Interviewer: The target is a rhomboid protein, a membrane-associated serine peptidase from Brochothrix campestris, possibly just one domain of it.

Target sequence: MVGVIEKNNYNDYVSDFLLGTIEFQKGNHAAAITALERAIAQEPNFPEAFYNLALVHQADGNRLKAIAAAKQASAQSSDASYKALYEKLNESN

Starting nanobody, numbered sequentially along the chain: QVKLEESGGGLVQAGGSLRLSCAASERIDRFYYLAWFRQAPGAEREFVAVIRWSSGKTYYADSVKGRFTISRDNAKVTVYLQMNNLKREDTAVYFCAVNGRDTSVPLGPLRFYWGQGTQVTVSS

Structure prediction before any mutation:
Amino acid sequence: MVGVIEKNNYNDYVSDFLLGTIEFQKGNHAAAITALERAIAQEPNFPEAFYNLALVHQADGNRLKAIAAAKQASAQSSDASYKALYEKLNESN
Amino acid sequence: QVKLEESGGGLVQAGGSLRLSCAASERIDRFYYLAWFRQAPGAEREFVAVIRWSSGKTYYADSVKGRFTISRDNAKVTVYLQMNNLKREDTAVYFCAVNGRDTSVPLGPLRFYWGQGTQVTVSS
């Protein structure tokens, strides 16, 4: 599945998002982050990519990067789950 | 269980047309991308087309641009692939794919789900 995406979707920010999503599903956090960041670099208005990036960083134990990505997803979309994720991650003690 | 079901494949002569359909499980309450991929015998699965749910914006592999059109039904979770001017190189099993969020997983990731595939055979 991953190899199919990599071979057929080069140079398209949507394909980089899909690759990052698949790598995350496989537990390959570094590869997922790399692909999601490539997608965002090509298309900075990409709330779905920021949402998944936040979740990958959270799973990777990188709280500050998770918060930053979730903030972007929430700012770019009215999707209630994006705001909920940002608020959950951004809670201080 | 998330389920995708493709239909509309078959045998067609080169230059002909087919329309593929894919219905997705109601358990996915939000779709972000709906896509078609294909796999020829002995080859790896390759990207064909994708539509972004929120904007309706479409993207195509270079090999199908101008011949294939991806579309969606606004009222149903259904995605279509209109394939015109078919070539022998288009012979493959075509897979529907959906990027979405399973309603049973709160704040879960956007995941990718695959259908079972439908055969398209283009004869000379």

Designer: All the structures and binding outcomes here are computed predictions rather than measurements.

Interviewer: The first mutation is R101→F in the binder's CDR3. What does the arginine do, and how does the mutant fare?

Designer: R101 forms a salt bridge with target D79 and a hydrogen bond to S81. Predicted binding is about unchanged. The phenylalanine rests against target Y51 and S81, which may compensate for the lost polar contacts. We keep the starting design as the parent sequence, the best so far.

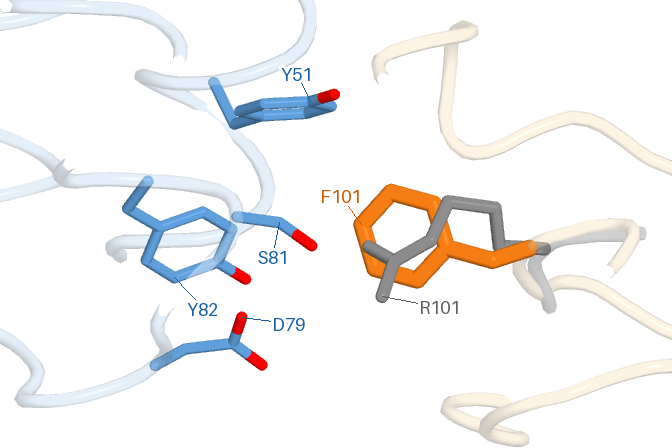
R101→F near target Y51, D79, S81 and Y82, with the old side chain gray, the new one orange and target residues blue. The close-ups each come from a single predicted structure, whose polar contacts are dashed; a bond that most other predictions lack is treated as absent in the text.

Interviewer: What about Y32→E in CDR1?

Designer: Binder Y32 lies against target E48 and hydrogen-bonds to D79. The mutant is a poorer predicted binder. It has no reliable modelled pose, so its contacts are unknown, but a carboxylate would probably be repelled by these acidic neighbours.

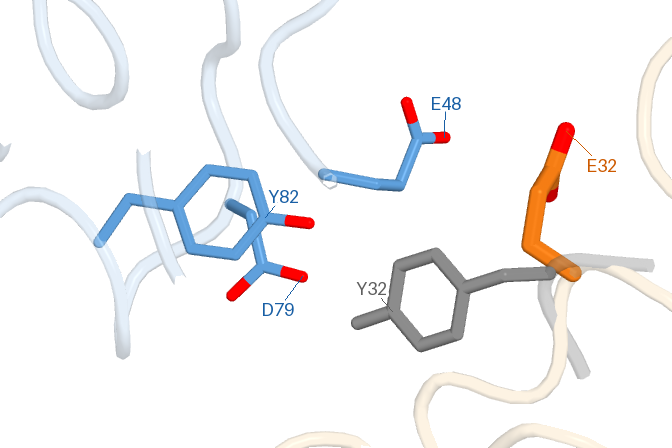
Y32→E with target E48, D79 and Y82.

Interviewer: And Y59→F in CDR2?

Designer: Y59 hydrogen-bonds to target Y13 and touches V14. Predicted affinity stays about the same. The ring still meets V14, so the lost hydrogen bond seems dispensable. The parent sequence stands.

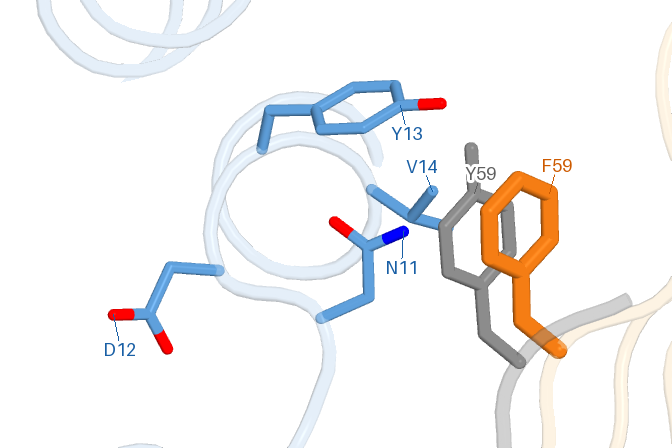
Y59→F with target N11, D12, Y13 and V14.

Interviewer: How does L107→F in CDR3 do?

Designer: The leucine sits against target S81, A84 and L85, and its backbone hydrogen-bonds to Y51. Predicted binding is essentially unchanged. Phenylalanine keeps A84 and L85 and reaches K88, but gives up S81 and the Y51 bond. That looks like an even trade, and it is not carried forward.

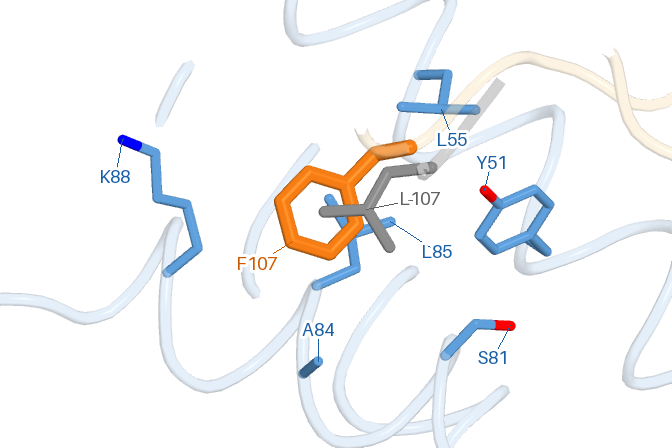
L107→F with target Y51, L55, S81, A84, L85 and K88.

Interviewer: What happens with Y33→F in CDR1?

Designer: Y33 nestles among target V14, F17 and F46. This mutant is predicted to bind better. Phenylalanine keeps the same partners, and the salt bridge from binder R101 to D79 drops out. The contacts don't explain the gain, though such a greasy patch may prefer a ring without a hydroxyl. F33 joins the parent sequence.

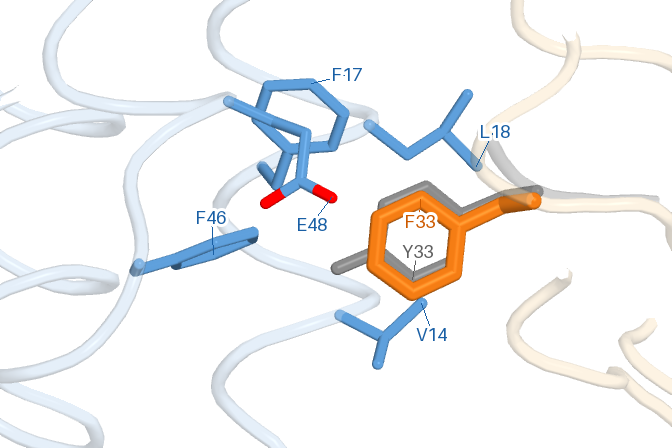
Y33→F with target V14, F17, L18, F46 and E48.

Interviewer: What does G108→H in CDR3 do?

Designer: G108 makes a backbone hydrogen bond to target Y51. With the mutation, predicted binding is reduced. Histidine preserves that bond, but neighbouring binder L107 loses its hold on Y51 and S81 while picking up L85. A side chain here probably displaces the loop.

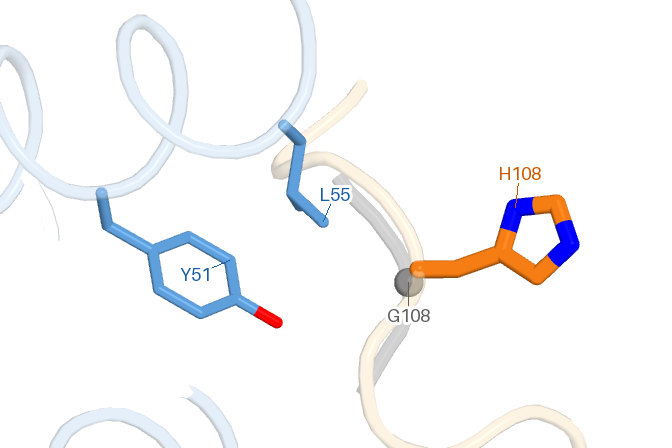
G108→H with target Y51 and L55.

Interviewer: And R101→V?

Designer: In this parent sequence, R101 hydrogen-bonds to target S81. Predicted affinity is lower with valine, which makes no lasting contact with the target. Since phenylalanine was tolerated earlier, the problem is probably reach more than charge.

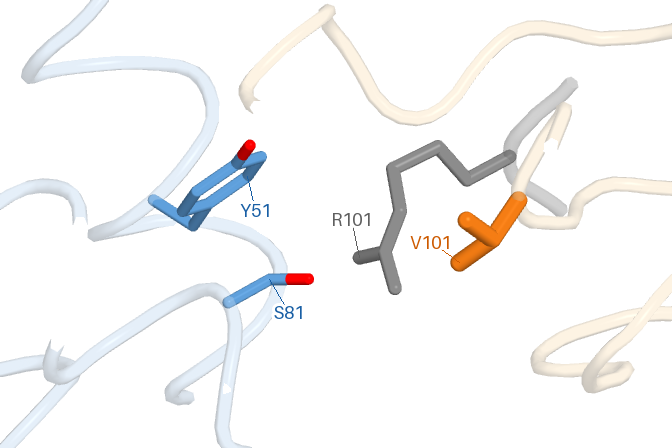
R101→V with target Y51 and S81.

Interviewer: How about L107→S?

Designer: The leucine currently touches target S81 and A84, with its backbone bonded to Y51. The mutant is predicted to bind worse. Serine retains the backbone bond but loses the side-chain packing. Taken with the phenylalanine result, this suggests that the target helix needs some hydrophobic bulk against it.

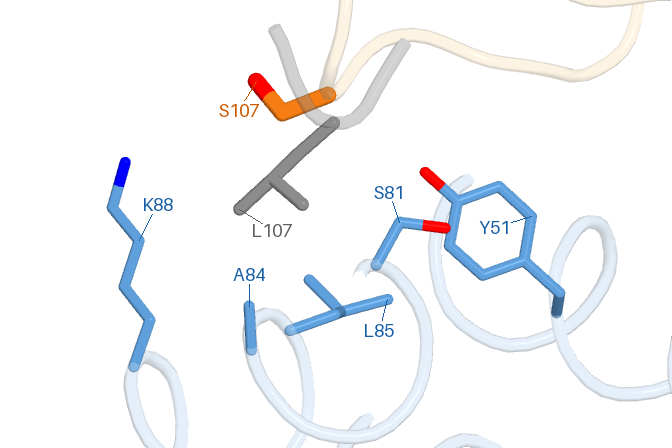
L107→S with target Y51, S81, A84, L85 and K88.

Interviewer: What comes of Y32→W?

Designer: The tyrosine still lies on target E48 and bonds to D79. Predicted binding is greatly reduced. Tryptophan stays on E48 but hydrogen-bonds to Y82 instead of D79. Binder N99 also loses target F17, and binder L110 exchanges Y51 for F17, so the larger ring may unsettle CDR3.

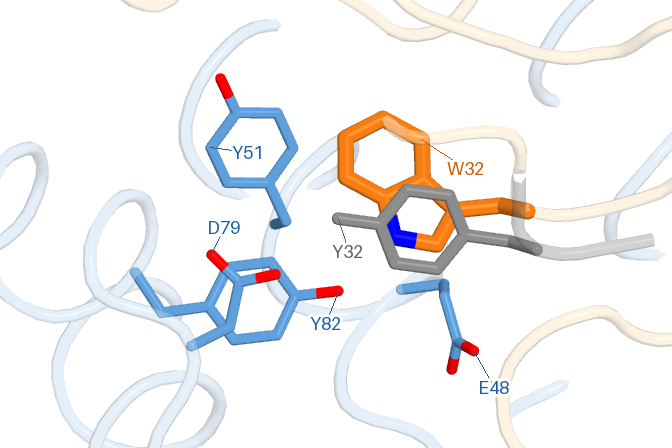
Y32→W with target E48, Y51, D79 and Y82.

Interviewer: What about N99→F in CDR3?

Designer: N99 rests against target F17. The mutant is a much poorer predicted binder. Phenylalanine touches both F17 and T21, but binder P109 comes away from target L55. The ring may be too large for the space, pushing the loop out of position.

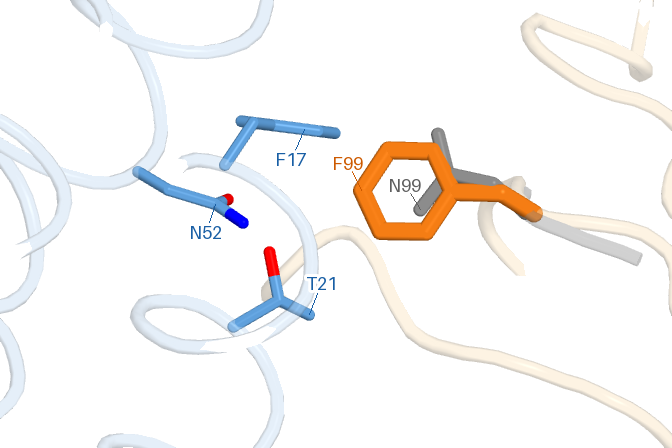
N99→F with target F17, T21 and N52.

Interviewer: And W53→R in CDR2?

Designer: W53 has no persistent contact with the target. Predicted affinity is much higher with this mutation. Arginine makes no stable contact either. Elsewhere, binder Y59 gains packing on target Y13 and leaves N11, while binder F47 leaves Y10. These shifts don't explain so large a gain. Long-range attraction to the target's acidic residues or a change in the loop's shape could contribute, but both are guesses. The parent sequence now carries F33 and R53.

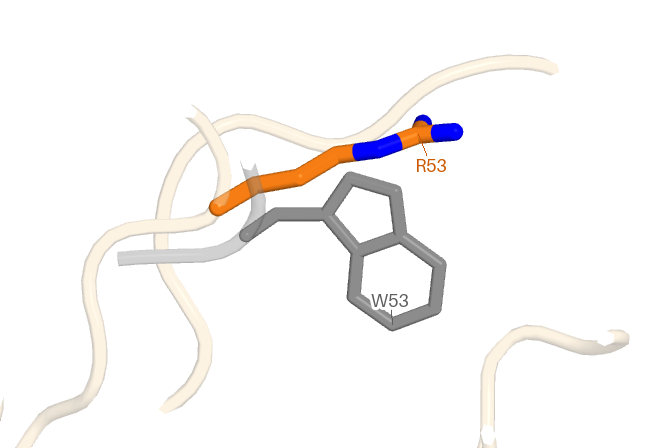
W53→R, with no target residue close enough to be drawn.

Interviewer: How does Y32→T fare on that parent sequence?

Designer: Y32 has the same partners as before, target E48 and D79. The mutant is predicted to bind far worse. Threonine touches E48 but makes no bond to D79, presumably because its hydroxyl sits too near the backbone. Binder F112 also loses target F17 and T21.

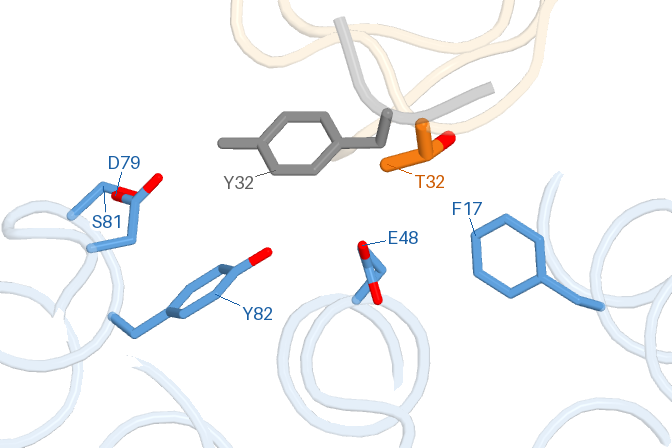
Y32→T with target F17, E48, D79, S81 and Y82.

Interviewer: What does R101→V do with R53 present?

Designer: R101 again supplies a hydrogen bond to target S81. Predicted binding is sharply reduced. Valine still finds no steady partner, and although binder R30 takes up a bond to S81, that apparently does not replace a long side chain at 101.

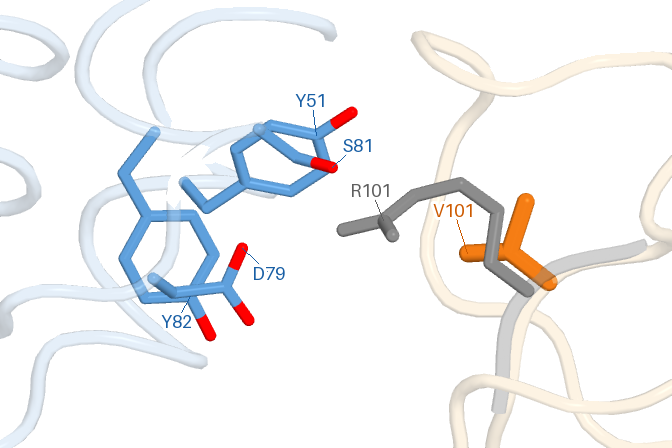
R101→V with target Y51, D79, S81 and Y82.

Interviewer: What about Y32→F?

Designer: This removes only the hydroxyl from the tyrosine that meets target E48 and D79. Predicted affinity is much lower. The ring stays on E48, the D79 bond disappears, and the other contacts hold. That is the clearest sign that this hydrogen bond matters.

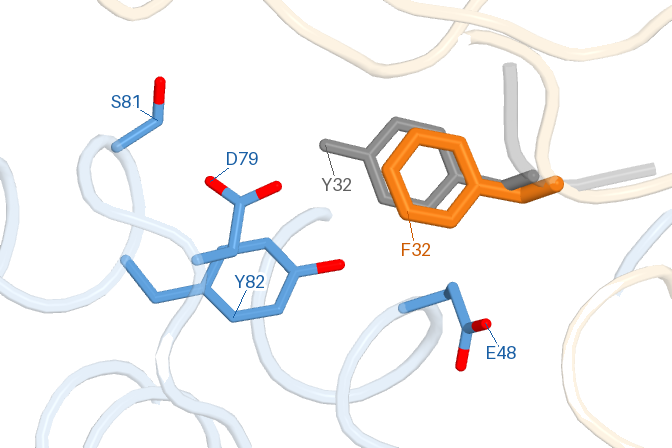
Y32→F with target E48, D79, S81 and Y82.

Interviewer: And Y32→V?

Designer: It replaces the same E48 packing and D79 bond with a small, branched side chain. The mutant is a poorer predicted binder. Valine lacks the D79 bond but touches target F17, F46 and E48, while binder F112 exchanges F17 and T21 for I22. The extra hydrophobic packing may explain why the drop is smaller than with threonine or phenylalanine.

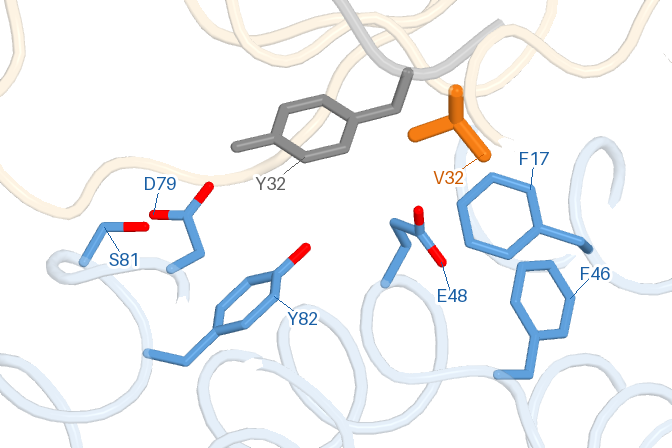
Y32→V with target F17, F46, E48, D79, S81 and Y82.

Interviewer: What happens with R52→L in CDR2?

Designer: R52 forms a salt bridge with target E48, hydrogen-bonds to Y13 and lies against F46. The mutant is predicted to bind much worse. Leucine only grazes Y13 and V14, and binder F33 slips off V14 and F46. Binder S54 gains a bond to E48, but the site seems to need arginine's length and charge.

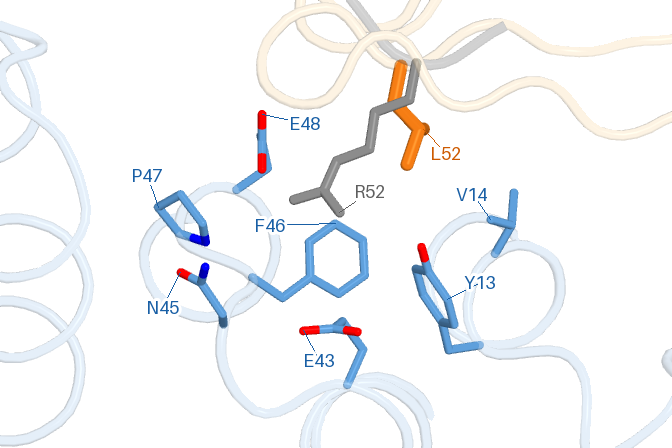
R52→L with target Y13, V14, E43, N45, F46, P47 and E48.

Interviewer: How about F33→Y, which restores the original residue?

Designer: F33 now contacts target V14, F17, F46 and E48. Predicted binding is greatly reduced. Tyrosine loses F46, and several other contacts go too, including binder R52's bond to Y13 and binder R30's salt bridge with D79. This agrees with the earlier swap and suggests that the hydroxyl fits this patch badly.

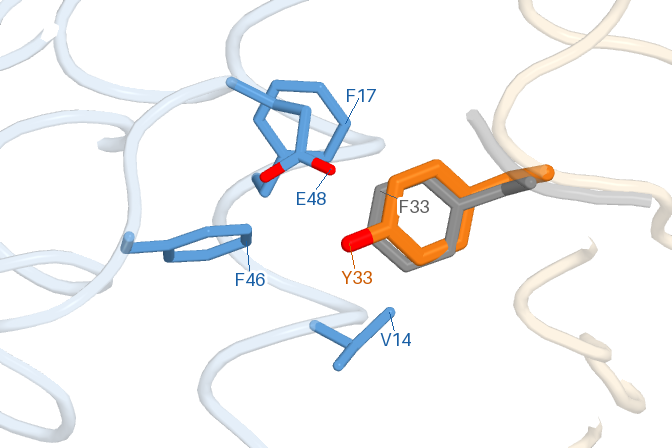
F33→Y with target V14, F17, F46 and E48.

Interviewer: And L110→P in CDR3?

Designer: L110 fits against target E48, Y51 and N52, with a backbone hydrogen bond to N52. Predicted affinity is far lower. Proline retains only packing on N52, and the bonds from binder Y32 to D79 and binder R52 to Y13 also vanish. With no backbone NH and a short, rigid ring, proline probably both loses the local grip and reshapes the loop.

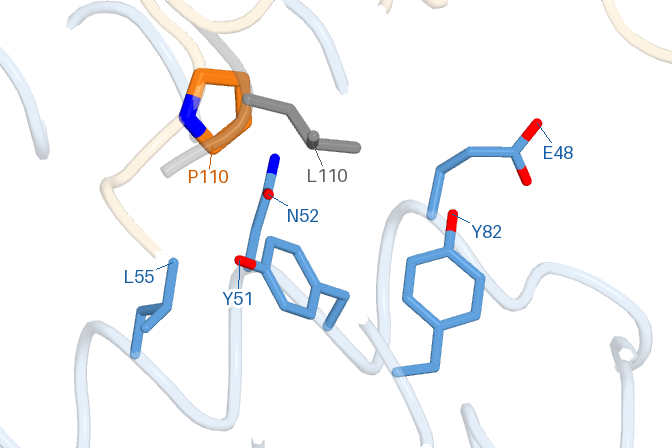
L110→P with target E48, Y51, N52, L55 and Y82.

Interviewer: Which design comes out best overall?

Designer: The one carrying Y33→F and W53→R. It is a far better predicted binder than the starting nanobody, and its modelled interface is confident.

Final sequence: QVKLEESGGGLVQAGGSLRLSCAASERIDRFYFLAWFRQAPGAEREFVAVIRRSSGKTYYADSVKGRFTISRDNAKVTVYLQMNNLKREDTAVYFCAVNGRDTSVPLGPLRFYWGQGTQVTVSS

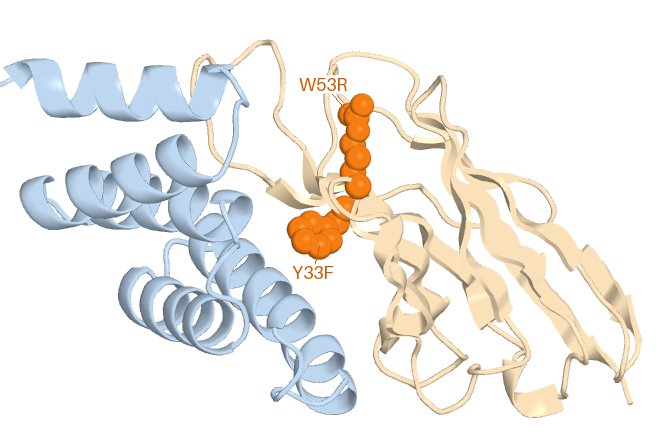
The whole final complex, with the target pale blue, the binder pale orange and the side chains that differ from the start as orange spheres.

Interviewer: So what does this target want from a binder?

Designer: The predictions favor hydrophobic packing with precisely placed polar groups beside it. Target V14, F17 and F46 suit phenylalanine at binder position 33. The acidic E48 and D79 suit arginine at 52 and tyrosine at 32, whose hydroxyl appears important, unlike that of binder Y59. Arginine is also favored over tryptophan at 53, though it makes no steady contact.

In CDR3, the predictions favor a side chain at 101 long enough to reach target S81, leucine or phenylalanine at 107 against A84 and L85, glycine at 108 beside Y51, and leucine at 110 against E48, Y51 and N52. Binder P109 and F112 add packing on the target's helices, but no mutant tests them.

The changes to avoid are replacing Y32, adding a hydroxyl at 33, swapping R52 for leucine, adding bulk at 99 or 108, shrinking 101 or 107, and putting proline at 110.